Interviewer: The target is an FHA domain-containing protein from Chloroflexota: MSKSNGEISITFMSGPRDGEKIPFDQPGRGKERIITIGRRETCDIHLGSDNQVSRLHARLGCESVEVTASESVTSPYMLQFWLEDGGSRNGTFIEKNPEPIKQRITLRPGTLFRIGRTWLRLDVPLTFDS

The starting binder is a nanobody, numbered sequentially along its chain: QVQLVESGGGLVQAGGSLRLSCAVSGRTFSLNAYGWFRQAPGKEREFVAGIEWSTGSTYVADSAKGRFTISRDNAKNSVYLQMDSLKPEDTALYYCAATFGGSDPRSQPDGFWAYWGQGTQVTVSS

Predicted structure:
């Protein structure tokens, strides 16, 4: 593995693209990266052949947020992720929840979500969990 | 990434029984539910039975209630369909399917089921 341990990716977990990973650079400190998902050609994740997907179906955000710790002399930054439906016709779904998301929700690395006929997973190559 | 392989089909007389097996392999840890579907010649594929992996909760189509039972074996990573009191109209190609999605599989849209097997033939003679 070369340099970036903070590179994020979205992995296809179903359909003809199963196993495909689309990498994205992490945002700079205090910045946000927004990944668009939809049928429109200009979306970062283009699902153009799926008629169950709206043109601007959903957005996935990655924020580099300062973590304020009481003992910290340094102000470290951590990645936070969110997912938001873009007003889609058919909804955006998280894992086993049968109801489409209704507002912006926080995502954890490894979370699976479905847009139309496509299951996707948020992947982060370096993750600390206790 | 996930492979589903059905077995146990065959020819059986009306009133008889068969047990279908679905062996699940690959990256299965996030799969939440499994189902059996069937497709008779000239008909649309239809849901037969489903099981939520973690809870063991089951769902059976009206046409199969009282006759078919779905179950799981965690150690063998397998799903089973016990079919009793078989009728000629049960003749079909039976498919196993798997999903990351929610628990009630009966009326889910296309794409809800992430993986499908190739099917096993069940033929019920009169």
């Amino acid at each position: 593995m070369s340099k970036s341990n903070g590179e994020i990716s979205i992995t296809f977990m179903s359909g003809p693209r199963d196993g495909e990973k689309i990498p994205f650079d992490q945002p700079g400190r205090g910045k946000e990266r927004i990944i668009t998902i939809g049928r429109r050609e200009t979306c970062d994740i283009h699902l153009g052949s799926d008629n169950q997907v709206s043109r601007l179906h959903a957005r996935l955000g990655c924020e580099s947020v300062e973590v304020t710790a009481s003992e910290s002399v340094t102000s470290p930054y951590m990645l936070q992720f969110w997912l938001e439906d873009g007003g889609s016709r058919n909804g955006t779904f998280i894992e086993k929840n049968p109801e489409p998301i209704k507002q912006r929700i926080t995502l954890r690395p490894g979370t699976l979500f479905r847009i139309g006929r496509t299951w996707l997973r948020l992947d982060v190559p370096l993750t600390f969990d206790s | 990434q996930v492979q589903l392989v059905e077995s146990g089909g065959g020819l059986v007389q009306a009133g008889g029984s068969l047990r279908l097996s679905c062996a699940v392999s690959g990256r299965t840890f996030s799969l939440n539910a499994y189902g059996w579907f069937r497709q008779a010649p000239g008909k649309e594929r239809e849901f037969v039975a489903g099981i939520e992996w973690s809870t063991g909760s089951t769902y059976v189509a009206d046409s199969a209630k009282g006759r078919f039972t779905i179950s799981r074996d965690n150690a063998k990573n397998s799903v089973y369909l016990q079919m009793d009191s078989l009728k000629p109209e049960d003749t079909a190609l039976y498919y196993c399917a798997a999903t990351f999605g929610g628990s009630d599989p009966r009326s889910q849209p296309d794409g809800f089921w992430a993986y499908w097997g190739q099917g096993t033939q069940v033929t019920v003679s009169s």

Designer: All structures here, and all verdicts on whether binding rises, falls or holds steady, are computed rather than measured.

Interviewer: What happens in the first round, with T99W and D110W in the binder's CDR3 loop?

Designer: Thr99 only grazes the target's Trp119, while Asp110 lies against the target's Arg117 and forms a salt bridge with it. The pair is strongly disfavored by the calculation, and no reliable bound arrangement emerges. Added bulk or the lost charge could be responsible, but the substitutions cannot be judged separately. The starting design remains the template.

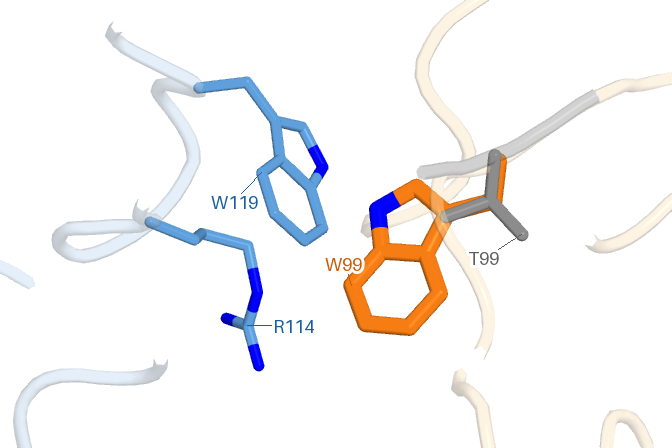
T99W near target Arg114 and Trp119, with the old side chain gray, the new one orange and target residues blue. Only one of the repeated predictions is pictured each time, with dashes for its possible hydrogen bonds; the text goes by what most predictions agree on, which may be fewer bonds.

Interviewer: What about F100L, also in CDR3?

Designer: Phe100 rests on a hydrophobic patch formed by the target's Met13, Leu112 and Trp119. With leucine, predicted binding is much weaker, and the binder cannot be placed with confidence. Leucine is also hydrophobic, so the patch probably needs the reach and flat face of the phenyl ring.

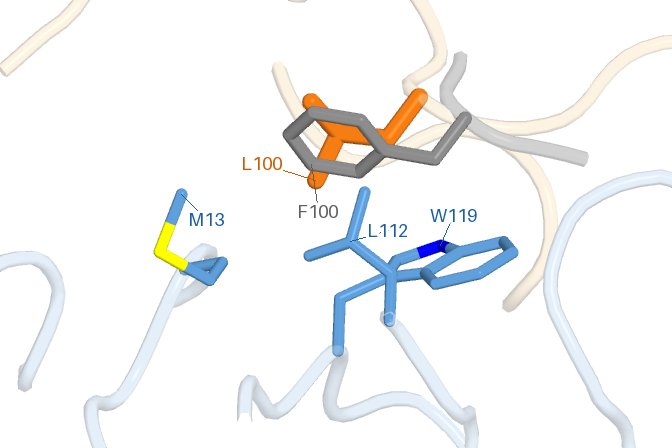
F100L beside target Met13, Leu112 and Trp119.

Interviewer: And the same exchange farther along the binder's loop, F112L?

Designer: Phe112 makes a backbone hydrogen bond to the target's Trp119. The variant underperforms badly in silico. Leucine keeps that bond and even adds packing against Trp119, so the contacts do not explain the loss. Phe112 stays.

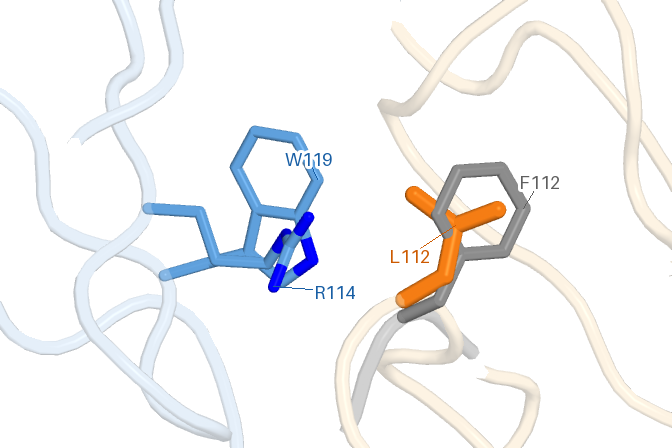
F112L beside target Arg114 and Trp119.

Interviewer: How does G101Y in CDR3 fare?

Designer: Gly101 has only faint contact with the target's Glu95, Lys96 and Trp119. Tyrosine is predicted to strengthen binding, and it enters the template. Its ring lies against those residues and the target's Leu112, plausibly filling space that glycine leaves empty.

Elsewhere in the binder, Gln108 gains a hydrogen bond to the backbone of target Lys96, and Phe112 settles against Trp119. In CDR1, Asn32 loses its contact with Lys96, and Arg27 no longer sits near the like charge of target Arg121. These shifts may contribute too.

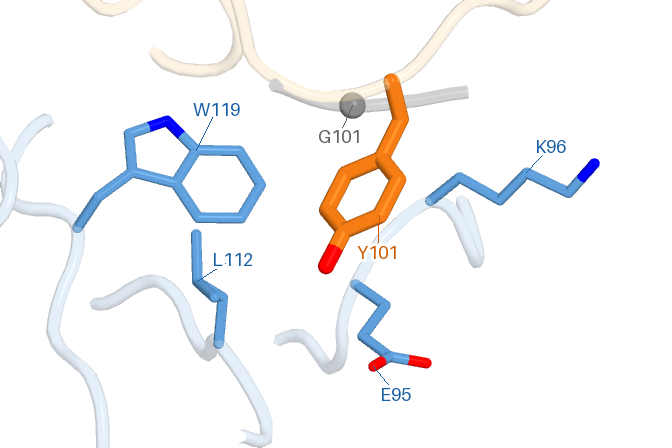
G101Y among target Glu95, Lys96, Leu112 and Trp119.

Interviewer: What does Y115L do, at the end of CDR3?

Designer: Tyr115 hydrogen-bonds to the target's Met13 backbone and to its Asp18, which it also leans against. Leucine is predicted to weaken binding sharply, leaving no trustworthy model of the complex. Its side chain cannot form hydrogen bonds, which suggests that this site needs a polar group.

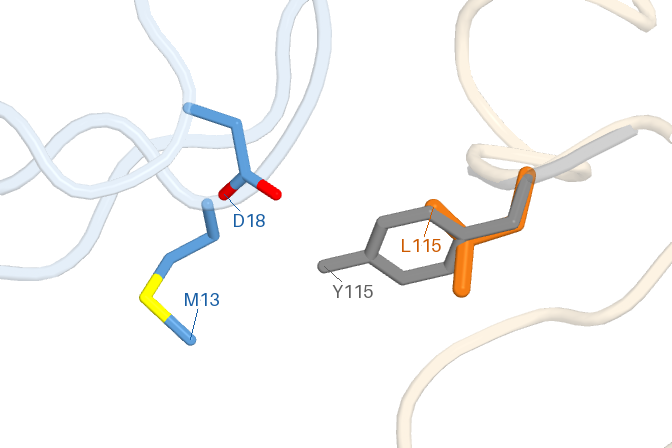
Y115L beside target Met13 and Asp18.

Interviewer: What if the binder takes F112P?

Designer: In this template, Phe112 has both side-chain contact and a backbone hydrogen bond with the target's Trp119. The calculation heavily disfavors proline and gives no dependable placement. Proline removes the aromatic ring and the backbone NH while restricting the loop's shape, and any of these could matter.

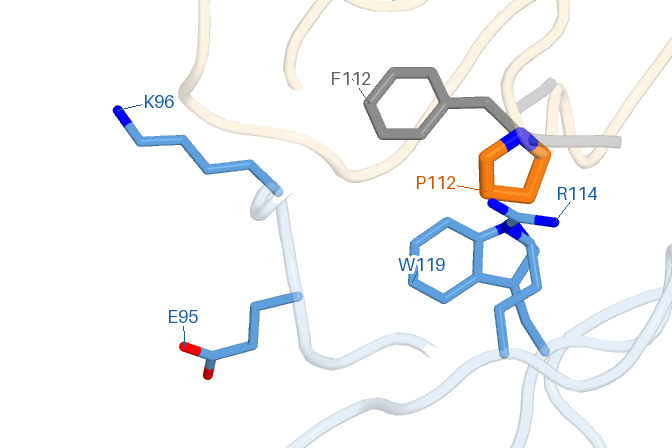
F112P with target Glu95, Lys96, Arg114 and Trp119.

Interviewer: And F112V at that position?

Designer: The starting point is again Phe112, held against the target's Trp119. Predicted binding is far weaker with valine, and the binder's position is uncertain. Valine retains an ordinary backbone NH, so the missing ring looks like the common problem.

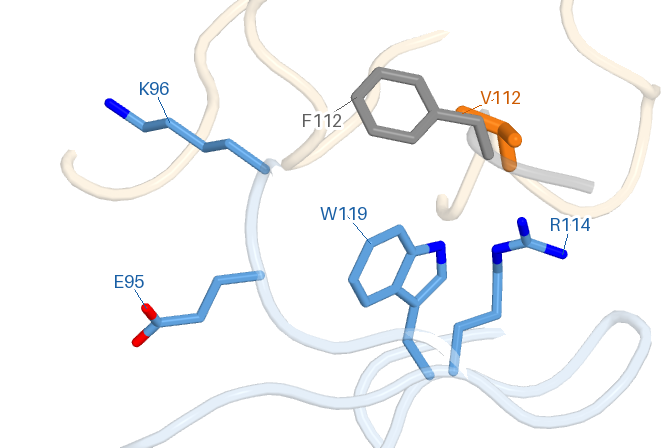
F112V with target Glu95, Lys96, Arg114 and Trp119.

Interviewer: How does the binder respond to Y101I?

Designer: Tyr101 covers the target's Glu95, Lys96, Leu112 and Trp119. Isoleucine underperforms in silico by a wide margin. It still meets Glu95, Lys96 and Trp119 but misses Leu112. A broad ring probably fits this partly charged surface better than a short, branched hydrocarbon, so the template keeps tyrosine.

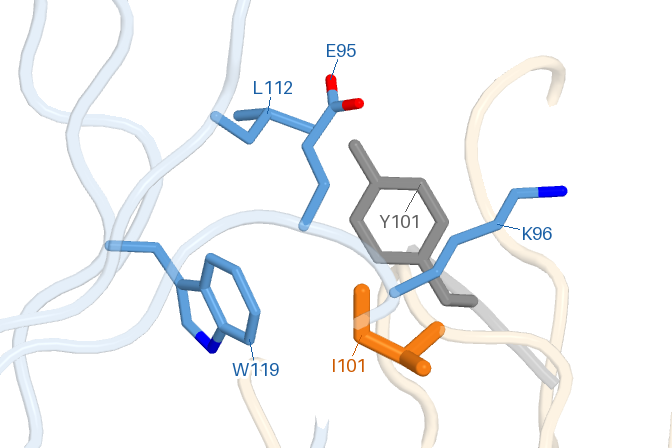
Y101I among target Glu95, Lys96, Leu112 and Trp119.

Interviewer: What comes of T99I on its own?

Designer: The binder's Thr99 hardly reaches the target's Trp119. Isoleucine is strongly disfavored by the calculation, with no convincing complex. So slight a contact does not explain the result, though a small polar residue may help the base of CDR3 hold its shape. That would also fit the earlier round containing T99W.

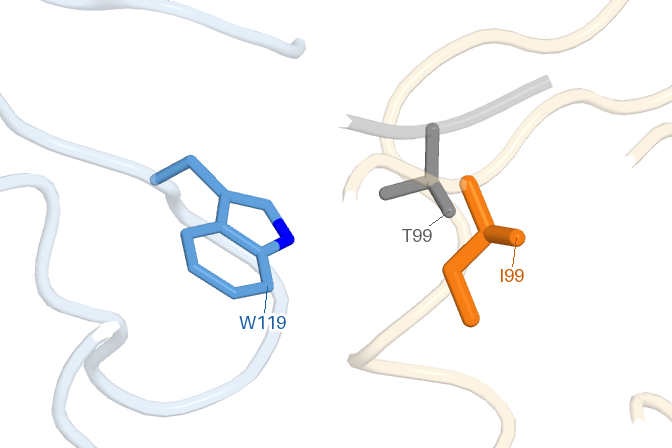
T99I beside target Trp119.

Interviewer: This round combines D110W and Y115H. What is the prediction?

Designer: In the current template, Asp110 only brushes the target's Arg117, while Tyr115 bonds to the target's Met13 backbone and Asp18. The pair outperforms the template in silico, and both substitutions are carried forward.

Trp110 now lies against Arg117, an arrangement that may let its rings attract the positive charge. His115 keeps the Met13 hydrogen bond and trades Asp18 for contact with the target's Ser14. Neither substitution can take the credit alone, but bonding from this position to Asp18 appears dispensable.

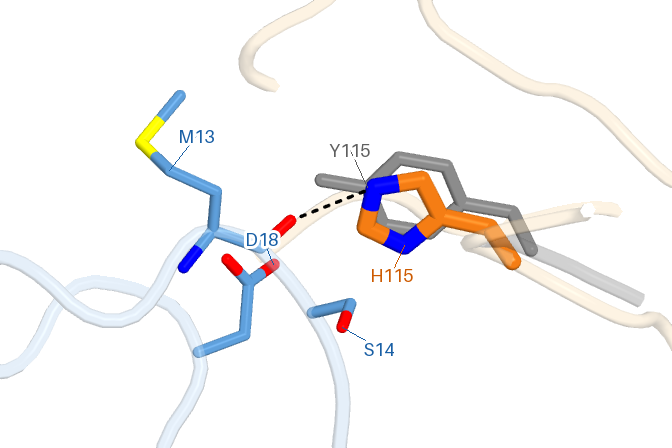
Y115H beside target Met13, Ser14 and Asp18.

Interviewer: What about S30I in CDR1 together with F100K?

Designer: Ser30 skims the target's Met13, and Phe100 occupies the target's patch of Met13, Leu112 and Trp119. Together the substitutions are predicted to weaken binding greatly, and no clear binding mode remains. Putting charged lysine on a hydrophobic surface is a likely cost, although the effect of S30I is not isolated.

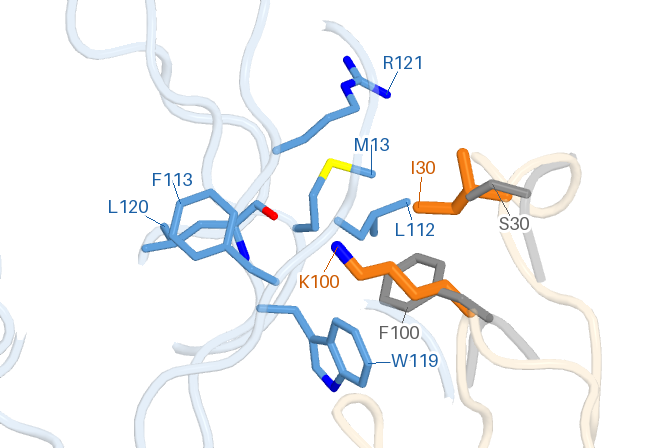
F100K and S30I with target Met13, Leu112, Phe113, Trp119, Leu120 and Arg121.

Interviewer: How does F112V behave in the present template?

Designer: Here the binder's Phe112 touches target Lys96 as well as Trp119, with its backbone bond intact. Valine again gives much weaker predicted binding. The bond to Trp119 survives, but the side chain contacts target Arg114 instead, and the binder's Gln108 loses its hydrogen bond to Lys96. Valine seems too short to span the surface that the ring covers.

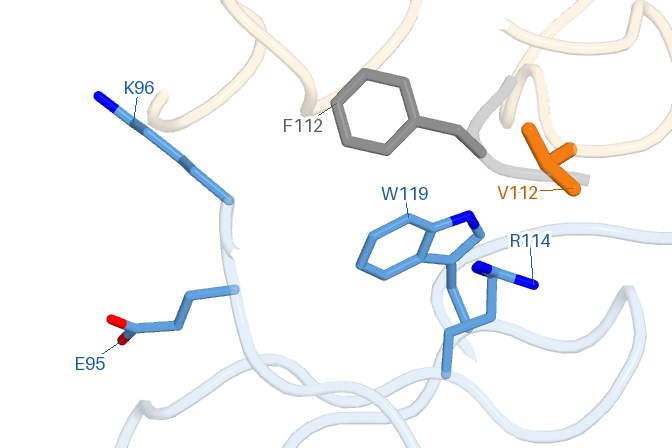
F112V near target Glu95, Lys96, Arg114 and Trp119.

Interviewer: And Y101G, which restores the binder's original residue?

Designer: Tyr101 sits against the target's Glu95, Lys96 and Trp119. The reversal markedly underperforms in silico. Glycine scarcely reaches those residues, and the binder also loses the Gln108 bond to Lys96, the Phe112 packing against Trp119 and the His115 contact with target Ser14.

Binder Asn32 and Ser103 pick up contacts with target Lys96 and Pro98, respectively, while binder Arg27 again approaches target Arg121. Tyrosine therefore seems to help seat the whole loop.

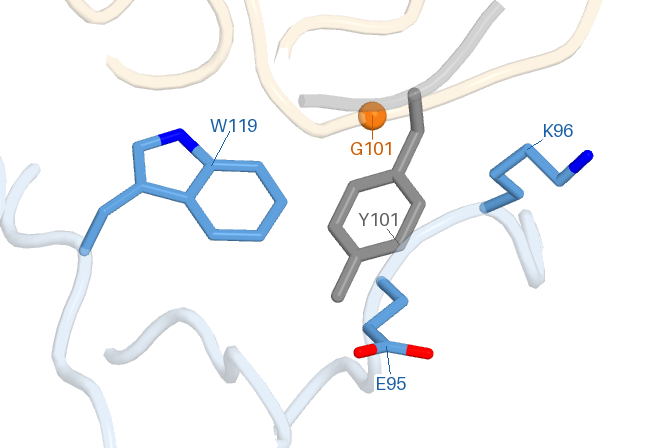
Y101G beside target Glu95, Lys96 and Trp119.

Interviewer: What happens with F100W and W113M, both in CDR3?

Designer: Phe100 contacts the target's Met13, Leu112 and Trp119, whereas Trp113 is only marginally in touch with Trp119. The calculation disfavors this pair strongly and yields no reliable pose. Tryptophan may be too large for the patch, or Trp113 may support the loop from within. This round cannot tell those possibilities apart.

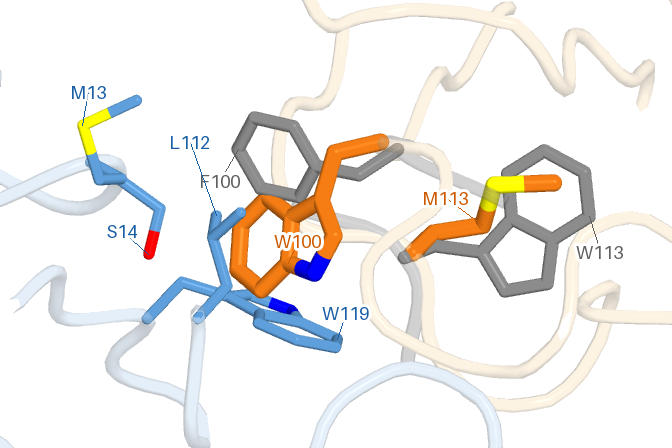
F100W and W113M with target Met13, Ser14, Leu112 and Trp119.

Interviewer: Where does P109Y leave the binder?

Designer: Pro109, in CDR3, makes glancing contact with the target's Arg114. Predicted binding is far weaker with tyrosine, which only grazes target Gln52 and Arg117. Binder Gln1 and Arg106 gain contacts with target Asp18 and Pro98, respectively. However, the binder loses a salt bridge from Arg27 to Asp18, along with the Gln108 bond to target Lys96 and the His115 contact with target Ser14. Proline's rigidity may keep its neighbors in position.

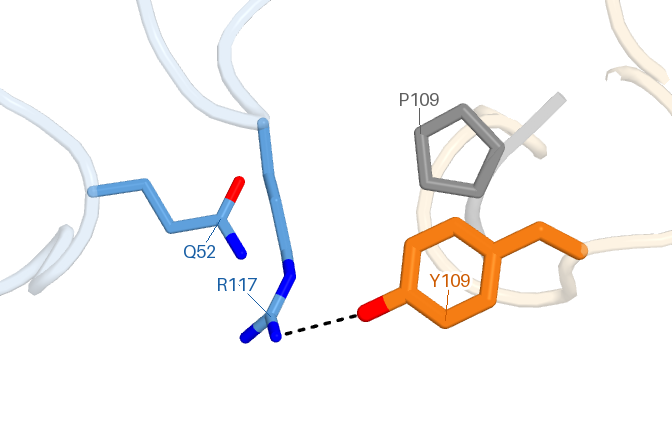
P109Y near target Gln52 and Arg117.

Interviewer: And next door in the loop, Q108Y?

Designer: Gln108 hydrogen-bonds to the target's Lys96 backbone and rests against its Pro98. Tyrosine is predicted to weaken binding, though less severely than P109Y. It makes little contact with either residue, while the binder's Tyr101 regains target Leu112. The flexible amide probably reaches a backbone partner that the rigid ring cannot, and Gln108 stays.

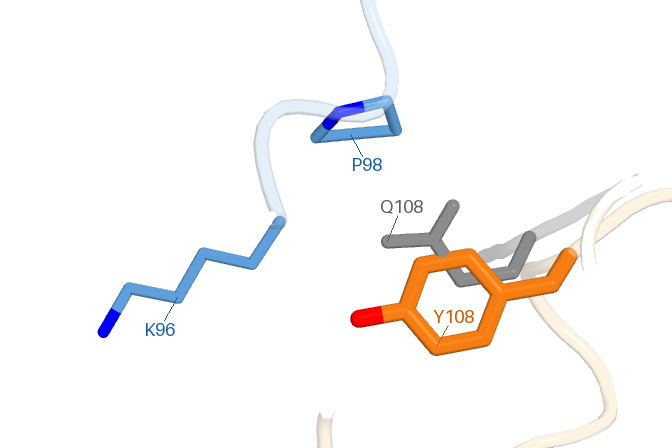
Q108Y beside target Lys96 and Pro98.

Interviewer: What does G111A do in CDR3?

Designer: Gly111 lightly touches the target's Arg114, Gly116, Arg117 and Trp119. Alanine is favored by the calculation and joins the template. It nestles against Arg117, so the added methyl group may fill a small gap. It could also make the loop less flexible.

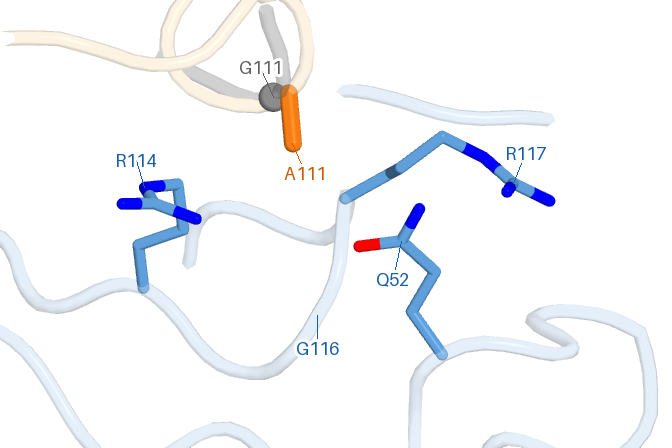
G111A among target Gln52, Arg114, Gly116 and Arg117.

Interviewer: How about A111G combined with F112M?

Designer: The binder's Ala111 contacts target Arg117, and its Phe112 lies across target Lys96 and Trp119. This variant greatly underperforms in silico. Glycine gives up the close contact with Arg117. Methionine keeps the backbone bond to Trp119 but lies against target Arg114, and binder Gln108 loses its hold on target Lys96 and Pro98. The resemblance to F112V points toward the missing ring, though undoing G111A probably costs something too. Neither substitution is kept.

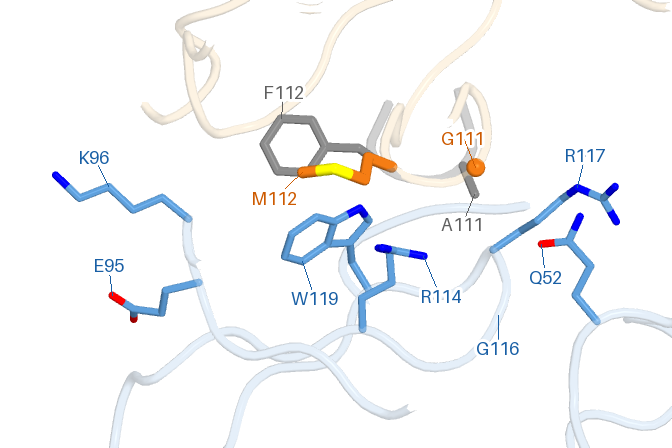
F112M and A111G with target Gln52, Glu95, Lys96, Arg114, Gly116, Arg117 and Trp119.

Interviewer: Which design comes out best overall?

Designer: It is the one carrying G101Y, D110W, G111A and Y115H. Its predicted binding is much stronger than that of the starting design, and its interface is modelled with confidence.

Its sequence is: QVQLVESGGGLVQAGGSLRLSCAVSGRTFSLNAYGWFRQAPGKEREFVAGIEWSTGSTYVADSAKGRFTISRDNAKNSVYLQMDSLKPEDTALYYCAATFYGSDPRSQPWAFWAHWGQGTQVTVSS

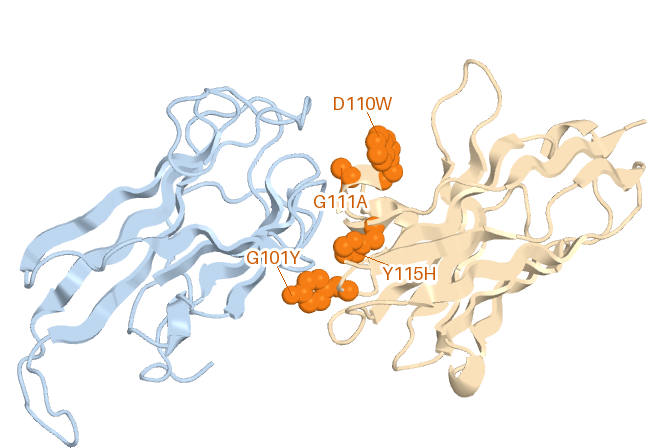
The whole final complex, with the target pale blue, the binder pale orange and side chains that differ from the start as orange spheres.

Interviewer: So what does this target want from a binder?

Designer: The predictions favor a CDR3 that surrounds the target's Trp119 with aromatic rings. Binder Phe100 extends onto target Met13 and Leu112, Tyr101 onto target Glu95 and Lys96, and Phe112 onto Lys96 while its backbone bonds to Trp119. The binder's small Ala114 also meets Trp119.

Around that core, they favor polar side chains that reach the target's backbone: Gln108 to Lys96 and His115 to Met13. Binder Ser107 and Gln108 rest on target Pro98, while Trp110 and Ala111 lie against target Arg117. Trp110 and His115 are supported only as a pair.

In the binder, the calculations argue against replacing the core rings with aliphatic side chains, removing hydrogen-bonding ability at 115, or putting tyrosine at 108. They also favor keeping Thr99 and Pro109, which hardly touch the target but may shape the loop that does.